Biochemist: The target is a DUF1203 domain-containing protein from Pseudomonadota, possibly just one domain of it: MDVINLLPEALRIRLISLRAFDASGEMIDADLAEGEALAPLIERFLANPDVAYLHAHYAKYGCYAARIERA

The starting binder is a nanobody: QVQLVESGGGLVQAGDSLRLSCAASGRTFSIATIAWFRQAPGKEREFVAAISLNRGILYYADSVRGRFTISKDNAKNTVNLRMNSLKSEDTAIYYCAATFSWDVYSILNPDEYNYWGQGTQVTVSS

The two are predicted to dock like this:
């Protein structure tokens, strides 16, 4: 039994769940975004000095896509 | 046109460190993102790390977070990938790629990259 897709493929691929974590690994904040809204959300989370990194997940499988950090 | 040249690959033992460099030349002023991808035998090309040059944001695949560091060397005009605590699973051809896109979806997707280097082999023996 394989993956059941409840949303159009294009929407599922583009929807990103962001979770913001502090240096100890505790989640501080979380939100969803896609398209043009994603970059401002990343920047807003990283503007919080308590945030050390973000995790991004694809909505399609809930798969971990990337860790995001300030340079 | 943009040319990308990778260097720094080689044969190392598990636990070792290695530094890859990506030199970009040509019409580079419009490049928004430079990334590293890798391809192991029999596998699809996978995202490793990326740097958004204008936004100062770093992206890492889960498999390399905490071990690999991507950075820009402004003096040498290179993008470097420092690889620490190497494992046999890191064995692959490593490719540098560049895109004009600033979209996060594009950063993670190899199909969105306009320019690719020829690759540099990294082999990690146990």
């Amino acid at each position: 039994m394989d993956v059941i897709n409840l949303l159009p493929e294009a929407l599922r691929i583009r929807l990103i769940s962001l979770r913001a974590f502090d240096a100890s690994g505790e989640m501080i904040d979380a939100d969803l975004a896609e398209g043009e809204a994603l970059a401002p959300l990343i920047e807003r989370f990283l503007a919080n000095p308590d945030v050390a990194y973000l995790h991004a997940h694809y909505a399609k499988y809930g798969c971990y896509a990337a860790r995001i950090e300030r340079a | 046109q943009v040319q990308l040249v990778e260097s720094g690959g080689g044969l190392v033992q598990a636990g070792d460190s290695l530094r890859l460099s990506c030199a970009a030349s040509g019409r580079t002023f419009s490049i928004a993102t430079i990334a590293w991808f890798r391809q192991a035998p029999g596998k699809e090309r996978e995202f490793v790390a990326a740097i958004s040059l204008n936004r100062g944001i770093l992206y890492y695949a889960d498999s390399v977070r905490g071990r690999f560091t991507i950075s820009k060397d402004n003096a040498k005009n290179t993008v470097n990938l420092r690889m620490n605590s190497l494992k046999s699973e890191d064995t692959a051809i490593y490719y540098c790629a560049a895109t004009f896109s600033w979209d996060v979806y594009s950063i993670l997707n190899p199909d969105e990259y306009n320019y690719w280097g020829q690759g540099t082999q990294v082999t990690v023996s146990s």

What does the site look like?

Structural biologist: Numbering each chain sequentially, the binder's CDR2 and adjoining framework run along the target's terminal strand, pairing backbones at R67, E69 and A71. Binder R55 forms a salt bridge with target E43, on a helix. CDR3 covers a largely hydrophobic patch that includes target I16, L38, Y58 and A66. All structures and binding changes here are computed predictions, not observations.

Biochemist: What happens to affinity when Y59D is introduced into the binder?

Structural biologist: Predicted affinity falls sharply. Binder Y59, in CDR2, rests against target I68, and the variant has no reliable placement. A short, charged aspartate is probably a poor partner for that hydrophobic side chain.

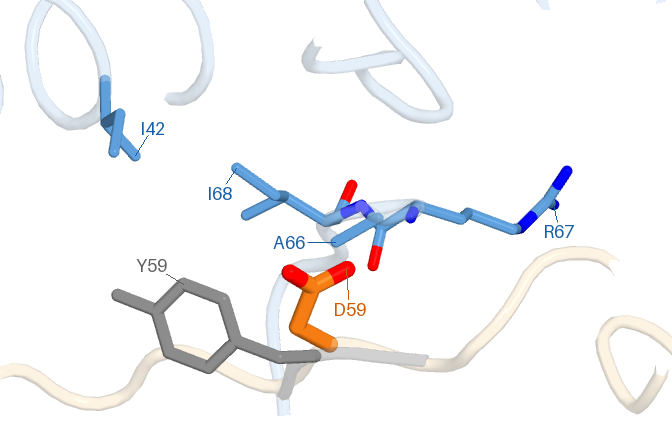
Y59D overlaid on the earlier pose near target I68, with the old side chain gray, the new one orange and target residues blue. Throughout, dashed lines are the polar contacts of just the one model drawn; the text counts only contacts that most of the models share.

Biochemist: Does the binder bind better with I57D, Y105L and L108K?

Structural biologist: No, far worse in the prediction, with no dependable pose. In CDR2, I57 grazes target I42 and I68. In CDR3, Y105 hydrogen-bonds to the backbone of target R14 and L15, while L108 contacts Y58, A65 and A66. Adding charges to hydrophobic surfaces and removing a hydroxyl could each hurt.

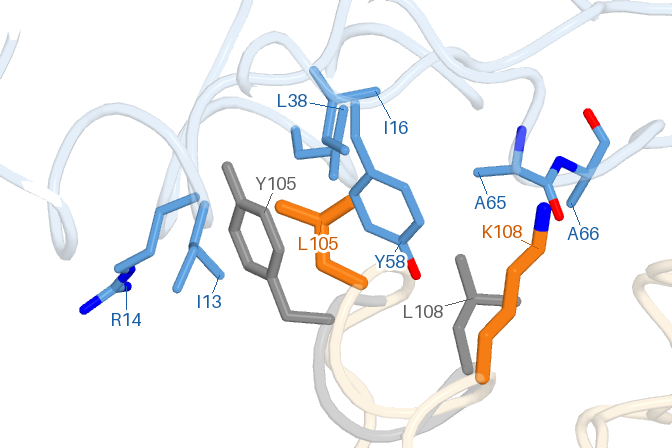
Y105L and L108K overlaid on the earlier pose near target R14, I16, Y58 and A66.

Biochemist: Rank L58P, Y59L and D103I together against the current lead.

Structural biologist: The lead is predicted to bind far more strongly, and the variant's position is uncertain. Binder L58 pairs its backbone with target E69, which proline, lacking an amide hydrogen, could disrupt. But Y59 also loses its ring, and D103, lightly touching target G35 from CDR3, loses its charge.

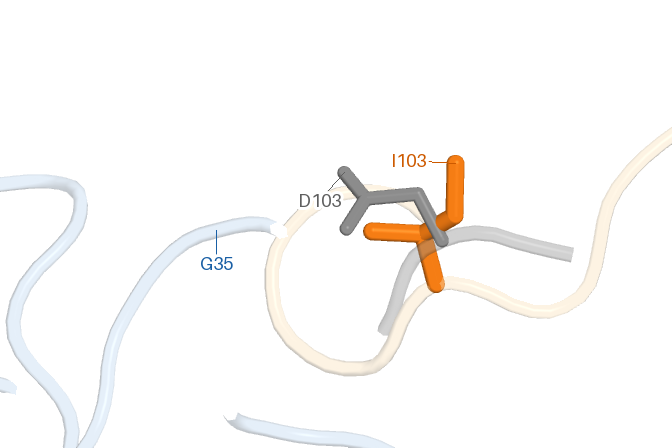
D103I overlaid on the earlier pose beside target G35.

Biochemist: Does I57A weaken or strengthen the association?

Structural biologist: It weakens it greatly in the model, leaving no convincing pose. Binder I57 only brushes target I42, E43, I68 and E69, so contacts hardly explain a loss this large. Perhaps its branched side chain supports CDR2's shape.

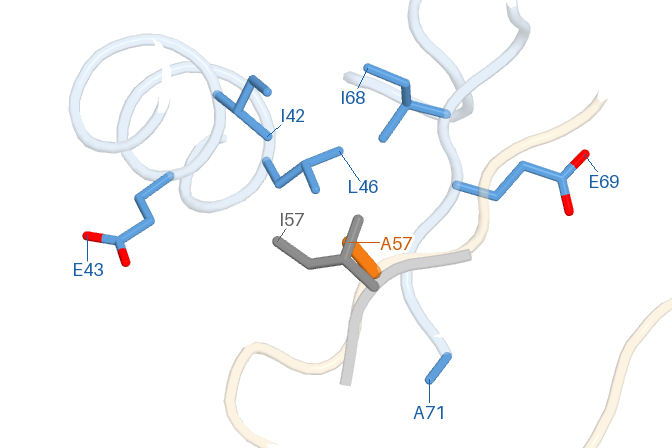
I57A near target I42, E43, L46 and I68.

Biochemist: What does L58M do to affinity?

Structural biologist: Expected affinity drops steeply, and the binder cannot be placed with confidence. L58 lies against target R70 and A71. Methionine is also hydrophobic and could make the same backbone bond, so I infer that leucine's shape matters.

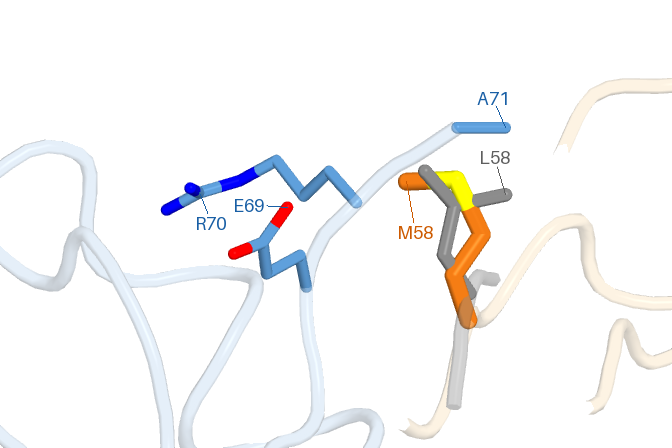
L58M beside target E69, R70 and A71.

Biochemist: Is binding better with I57M, L58Y and D103L?

Structural biologist: No, it is predicted to be far worse, without a settled pose. Both CDR2 side chains change shape along the target's terminal strand, and CDR3 loses an acid near target G35. The effects cannot be separated.

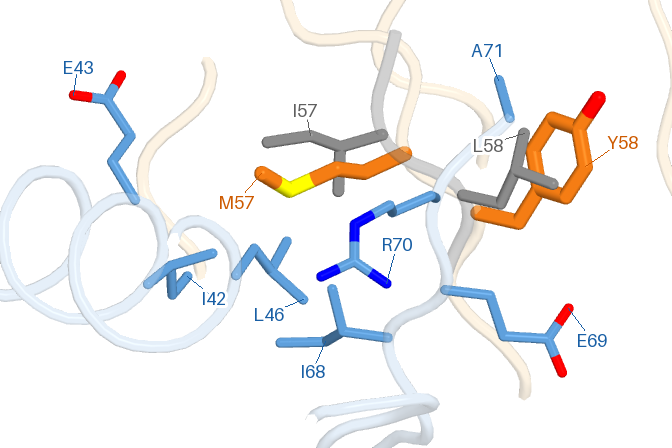
L58Y and I57M near target I42, I68, E69 and R70.

Biochemist: Which binds more strongly, the current lead or a variant with G56D and F100D?

Structural biologist: The variant appears stronger in the prediction and becomes the lead. In CDR2, D56 keeps glycine's backbone hydrogen bond to target A71. Binder position 100, in CDR3, has no lasting target contact before or after. The contacts don't explain the gain or show which replacement supplies it.

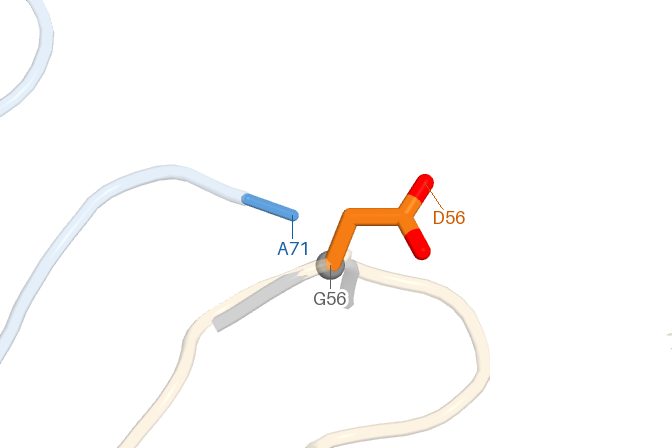
G56D beside target A71.

Biochemist: With those carried forward, does L58F weaken or strengthen the association?

Structural biologist: It weakens the modelled association greatly, and no trustworthy pose emerges. Binder L58 now bonds to the backbone of target E69 and touches A71. A rigid ring may fit that spot poorly.

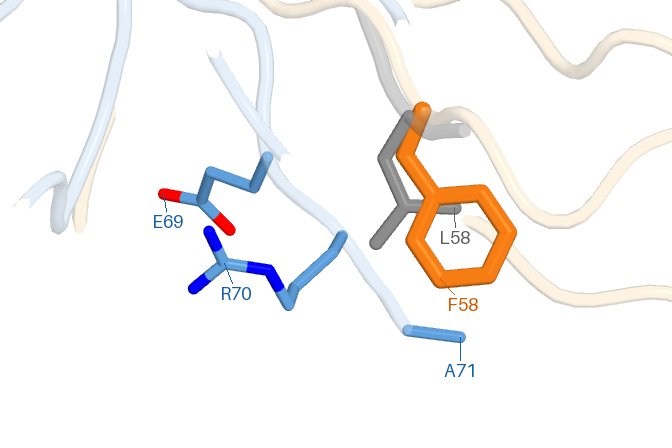
L58F beside target E69, R70 and A71.

Biochemist: What happens to affinity with L58R and Y59V?

Structural biologist: Computed affinity falls a long way, with the placement unresolved. Arginine would bring positive charge near target R70, and valine offers target I68 less surface than tyrosine does. Either could contribute.

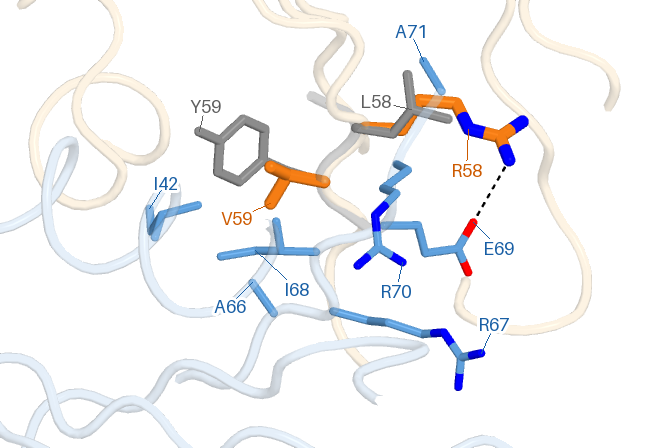
L58R and Y59V near target I68, E69, R70 and A71.

Biochemist: Do Y59E and Y105L improve binding?

Structural biologist: No, predicted binding is much worse and the pose unreliable. In this lead, binder Y59 meets target I68, and Y105 meets I13 and R14. Both aromatic rings go at once, and the charge near I68 recalls Y59D.

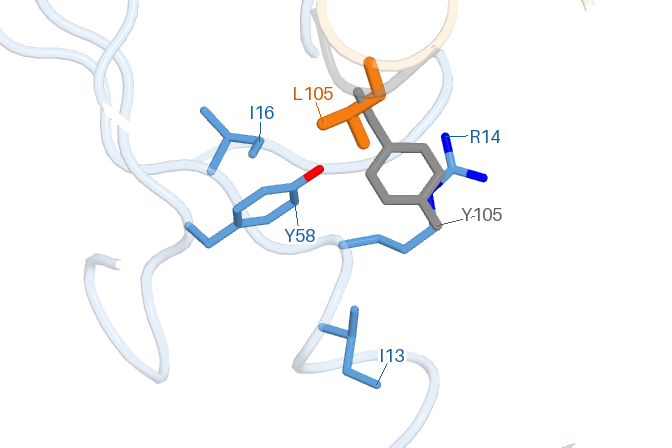
Y105L near target I13, R14, I16 and Y58.

Biochemist: How does L58W rank against the current lead?

Structural biologist: The lead is far stronger by prediction, and the variant finds no clear pose. Tryptophan is much bulkier than the leucine beside target E69 and A71, which again suggests a requirement for shape.

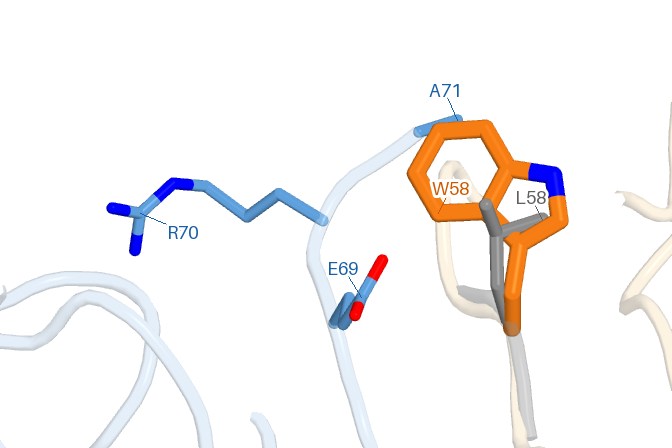
L58W overlaid on the earlier pose beside target E69, R70 and A71.

Biochemist: Do D103E and L108S weaken or strengthen the association?

Structural biologist: They are expected to weaken it greatly, and no firm placement results. Binder D103 now touches target L38, and L108 covers A65 and A66. Serine would give up hydrophobic surface, though the longer acid could also be responsible.

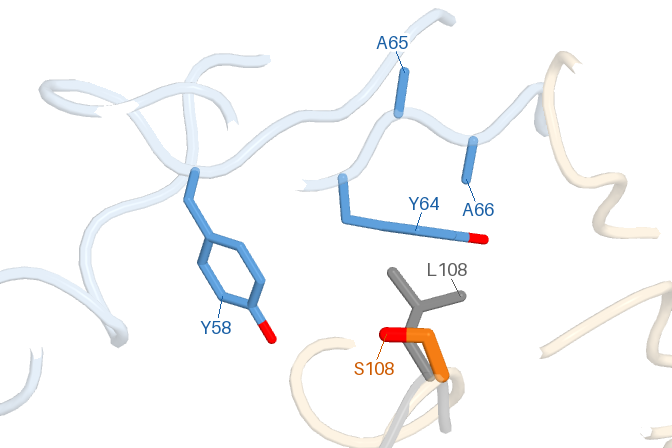
L108S near target Y58, Y64, A65 and A66.

Biochemist: What happens to affinity when I34T is introduced?

Structural biologist: Predicted affinity rises, making this the new lead. Binder position 34, in CDR1, makes no persistent target contact with either side chain. Yet binder W102 gains contact with target I42, and V104 with I16 and I68. The smaller, polar threonine may let CDR3 settle differently.

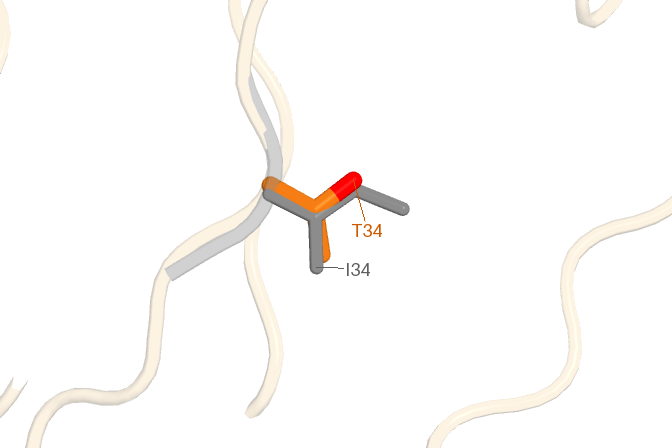
I34T, with no target residue close enough to be drawn.

Biochemist: Does that lead bind better with V104P, I107L and L108F, all in CDR3?

Structural biologist: Yes, far better in the model, and all three are carried forward. V104 touches target I16, L38, I42 and I68; proline instead sits against L38, A39 and I42, with its backbone hydrogen-bonded to Y58. L107 skims target Y58 and A66, where isoleucine had no stable contact. F108 keeps leucine's contact with target A66 and trades A65 for Y58 and Y64.

Elsewhere, binder D62 gains target A65, R65 hydrogen-bonds to H55, and Y105 regains its bond to the R14 backbone, while W102 loses I42. A stiffer loop and aromatic packing plausibly help, but this step isolates no single replacement.

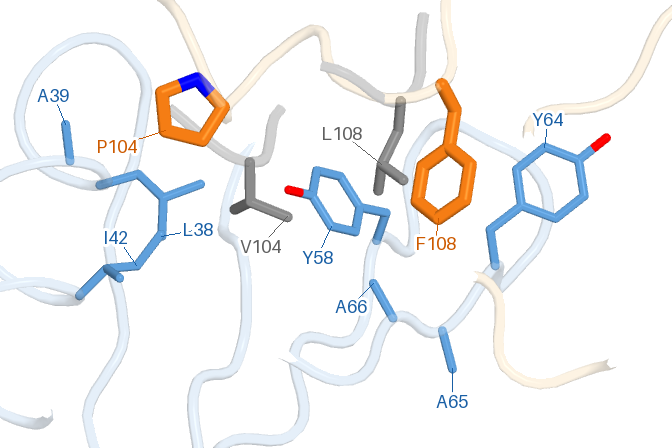
V104P and L108F near target L38, A39, I42, Y58, Y64 and A66.

Biochemist: Rank L58V, Y59E and F108Y against this lead.

Structural biologist: The lead's predicted binding is far stronger, and the variant has no secure pose. Valine shortens the side chain at target R70 and A71, glutamate puts charge by I68, and tyrosine adds a hydroxyl near Y58, Y64 and A66. Any could be costly.

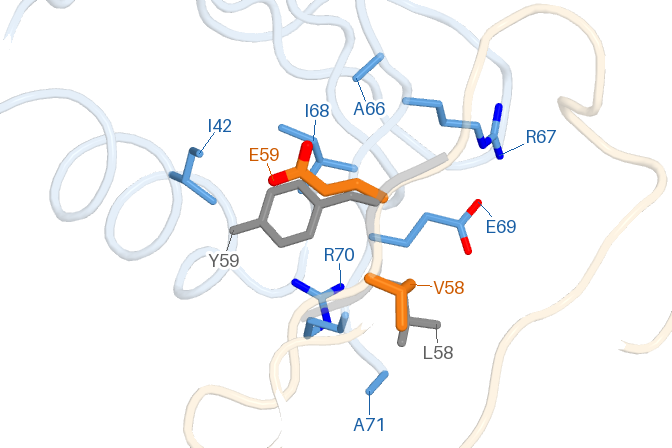
L58V and Y59E near target I68, E69, R70 and A71.

Biochemist: Does L58F weaken or strengthen the association in this background?

Structural biologist: It greatly weakens it in the prediction, again with no credible pose. Binder L58 lies against target R70 and A71, and the remodelled CDR3 apparently cannot compensate for a ring there.

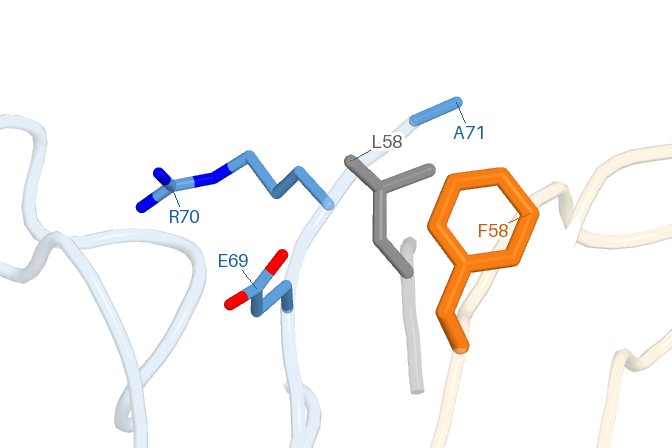
L58F next to target E69, R70 and A71.

Biochemist: What becomes of affinity with Y59Q, P104V and N109E?

Structural biologist: Modelled affinity falls sharply, and the placement is doubtful. The ring against target I68 goes, as does the proline against L38, A39 and I42, while a charge replaces CDR3's N109 beside target Y61. Valine served at 104 in earlier leads, so I suspect the other replacements contribute.

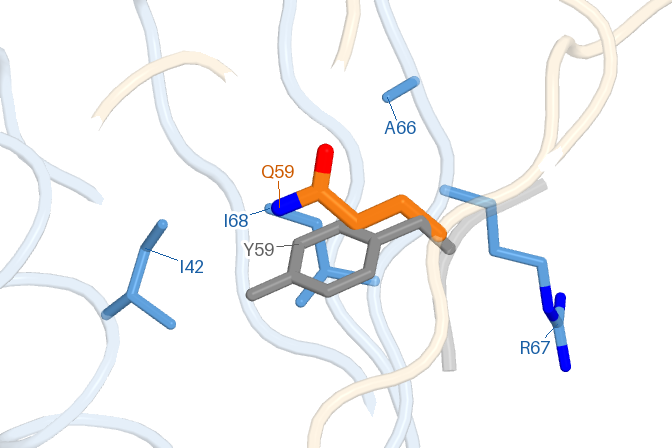
Y59Q near target I42, A66, R67 and I68.

Biochemist: Is binding better with R55L, Y105L and F108M?

Structural biologist: No, the prediction is far worse, with no well-defined pose. Leucine cannot keep binder R55's salt bridge to target E43. The rings of Y105, against target R14, I16 and L38, and F108, against Y58, Y64 and A66, also go, so the blame is unassigned.

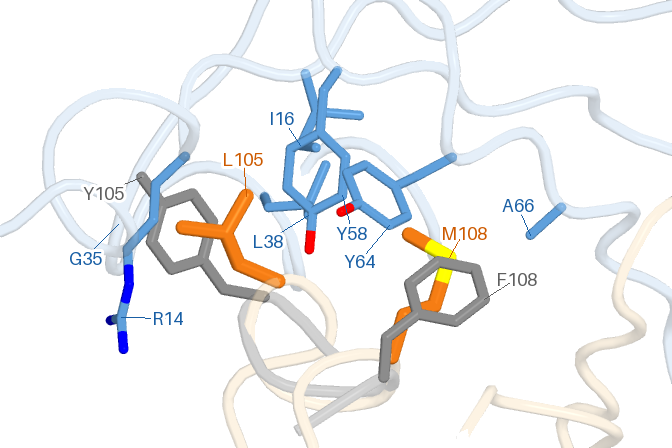
Y105L and F108M near target R14, I16, L38, Y58 and Y64.

Biochemist: Which is stronger, the current lead or a variant with L58V and Y105L?

Structural biologist: The lead, by a wide predicted margin, although this variant does have a pose. V58 keeps the backbone bond to target E69 and touches E69 and A71, but loses R70. L105 retains target I16, G35 and L38, but loses E34 and R14, including the hydrogen bond. Both shorter side chains seem to cover too little.

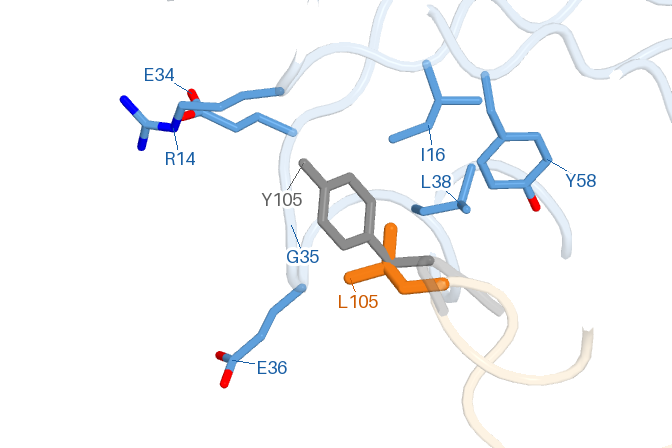
Y105L near target R14, I16, E34, G35 and L38.

Biochemist: Which design is best overall?

Structural biologist: The one carrying I34T, G56D, F100D, V104P, I107L and L108F. It has a confidently modelled interface and is predicted to bind far better than the start: QVQLVESGGGLVQAGDSLRLSCAASGRTFSIATTAWFRQAPGKEREFVAAISLNRDILYYADSVRGRFTISKDNAKNTVNLRMNSLKSEDTAIYYCAATDSWDPYSLFNPDEYNYWGQGTQVTVSS

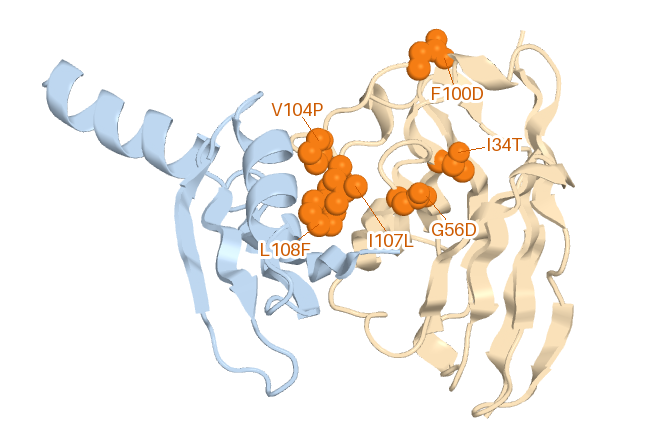
The final complex, with the target pale blue, the binder pale orange and side chains that differ from the start as orange spheres.

Biochemist: So what does this target want from a binder?

Structural biologist: The predictions favor backbone pairing along its terminal strand, with binder D56, L58, Y60 and D62 bonded to target A71, E69, R67 and A65. Along that stretch they favor branched, hydrophobic I57 against target I42 and L46, leucine specifically at 58, and aromatic Y59 over target I68. The best design also has arginines at binder 55 and 65, reaching target E43 and H55.

In CDR3, they favor compact P104 against the target's helix, Y105 reaching the R14 backbone, and aromatic F108 against target Y58 and Y64, with L107 and N109 alongside, though the evidence comes from combined replacements. Away from the interface, threonine is favored at binder 34, and D100 only in company with D56.

They argue against shrinking binder 57, replacing L58 even conservatively, or putting an acid at 59. Leucine at 105 and charged or small polar residues at 108 also look unfavorable, but were never tried alone.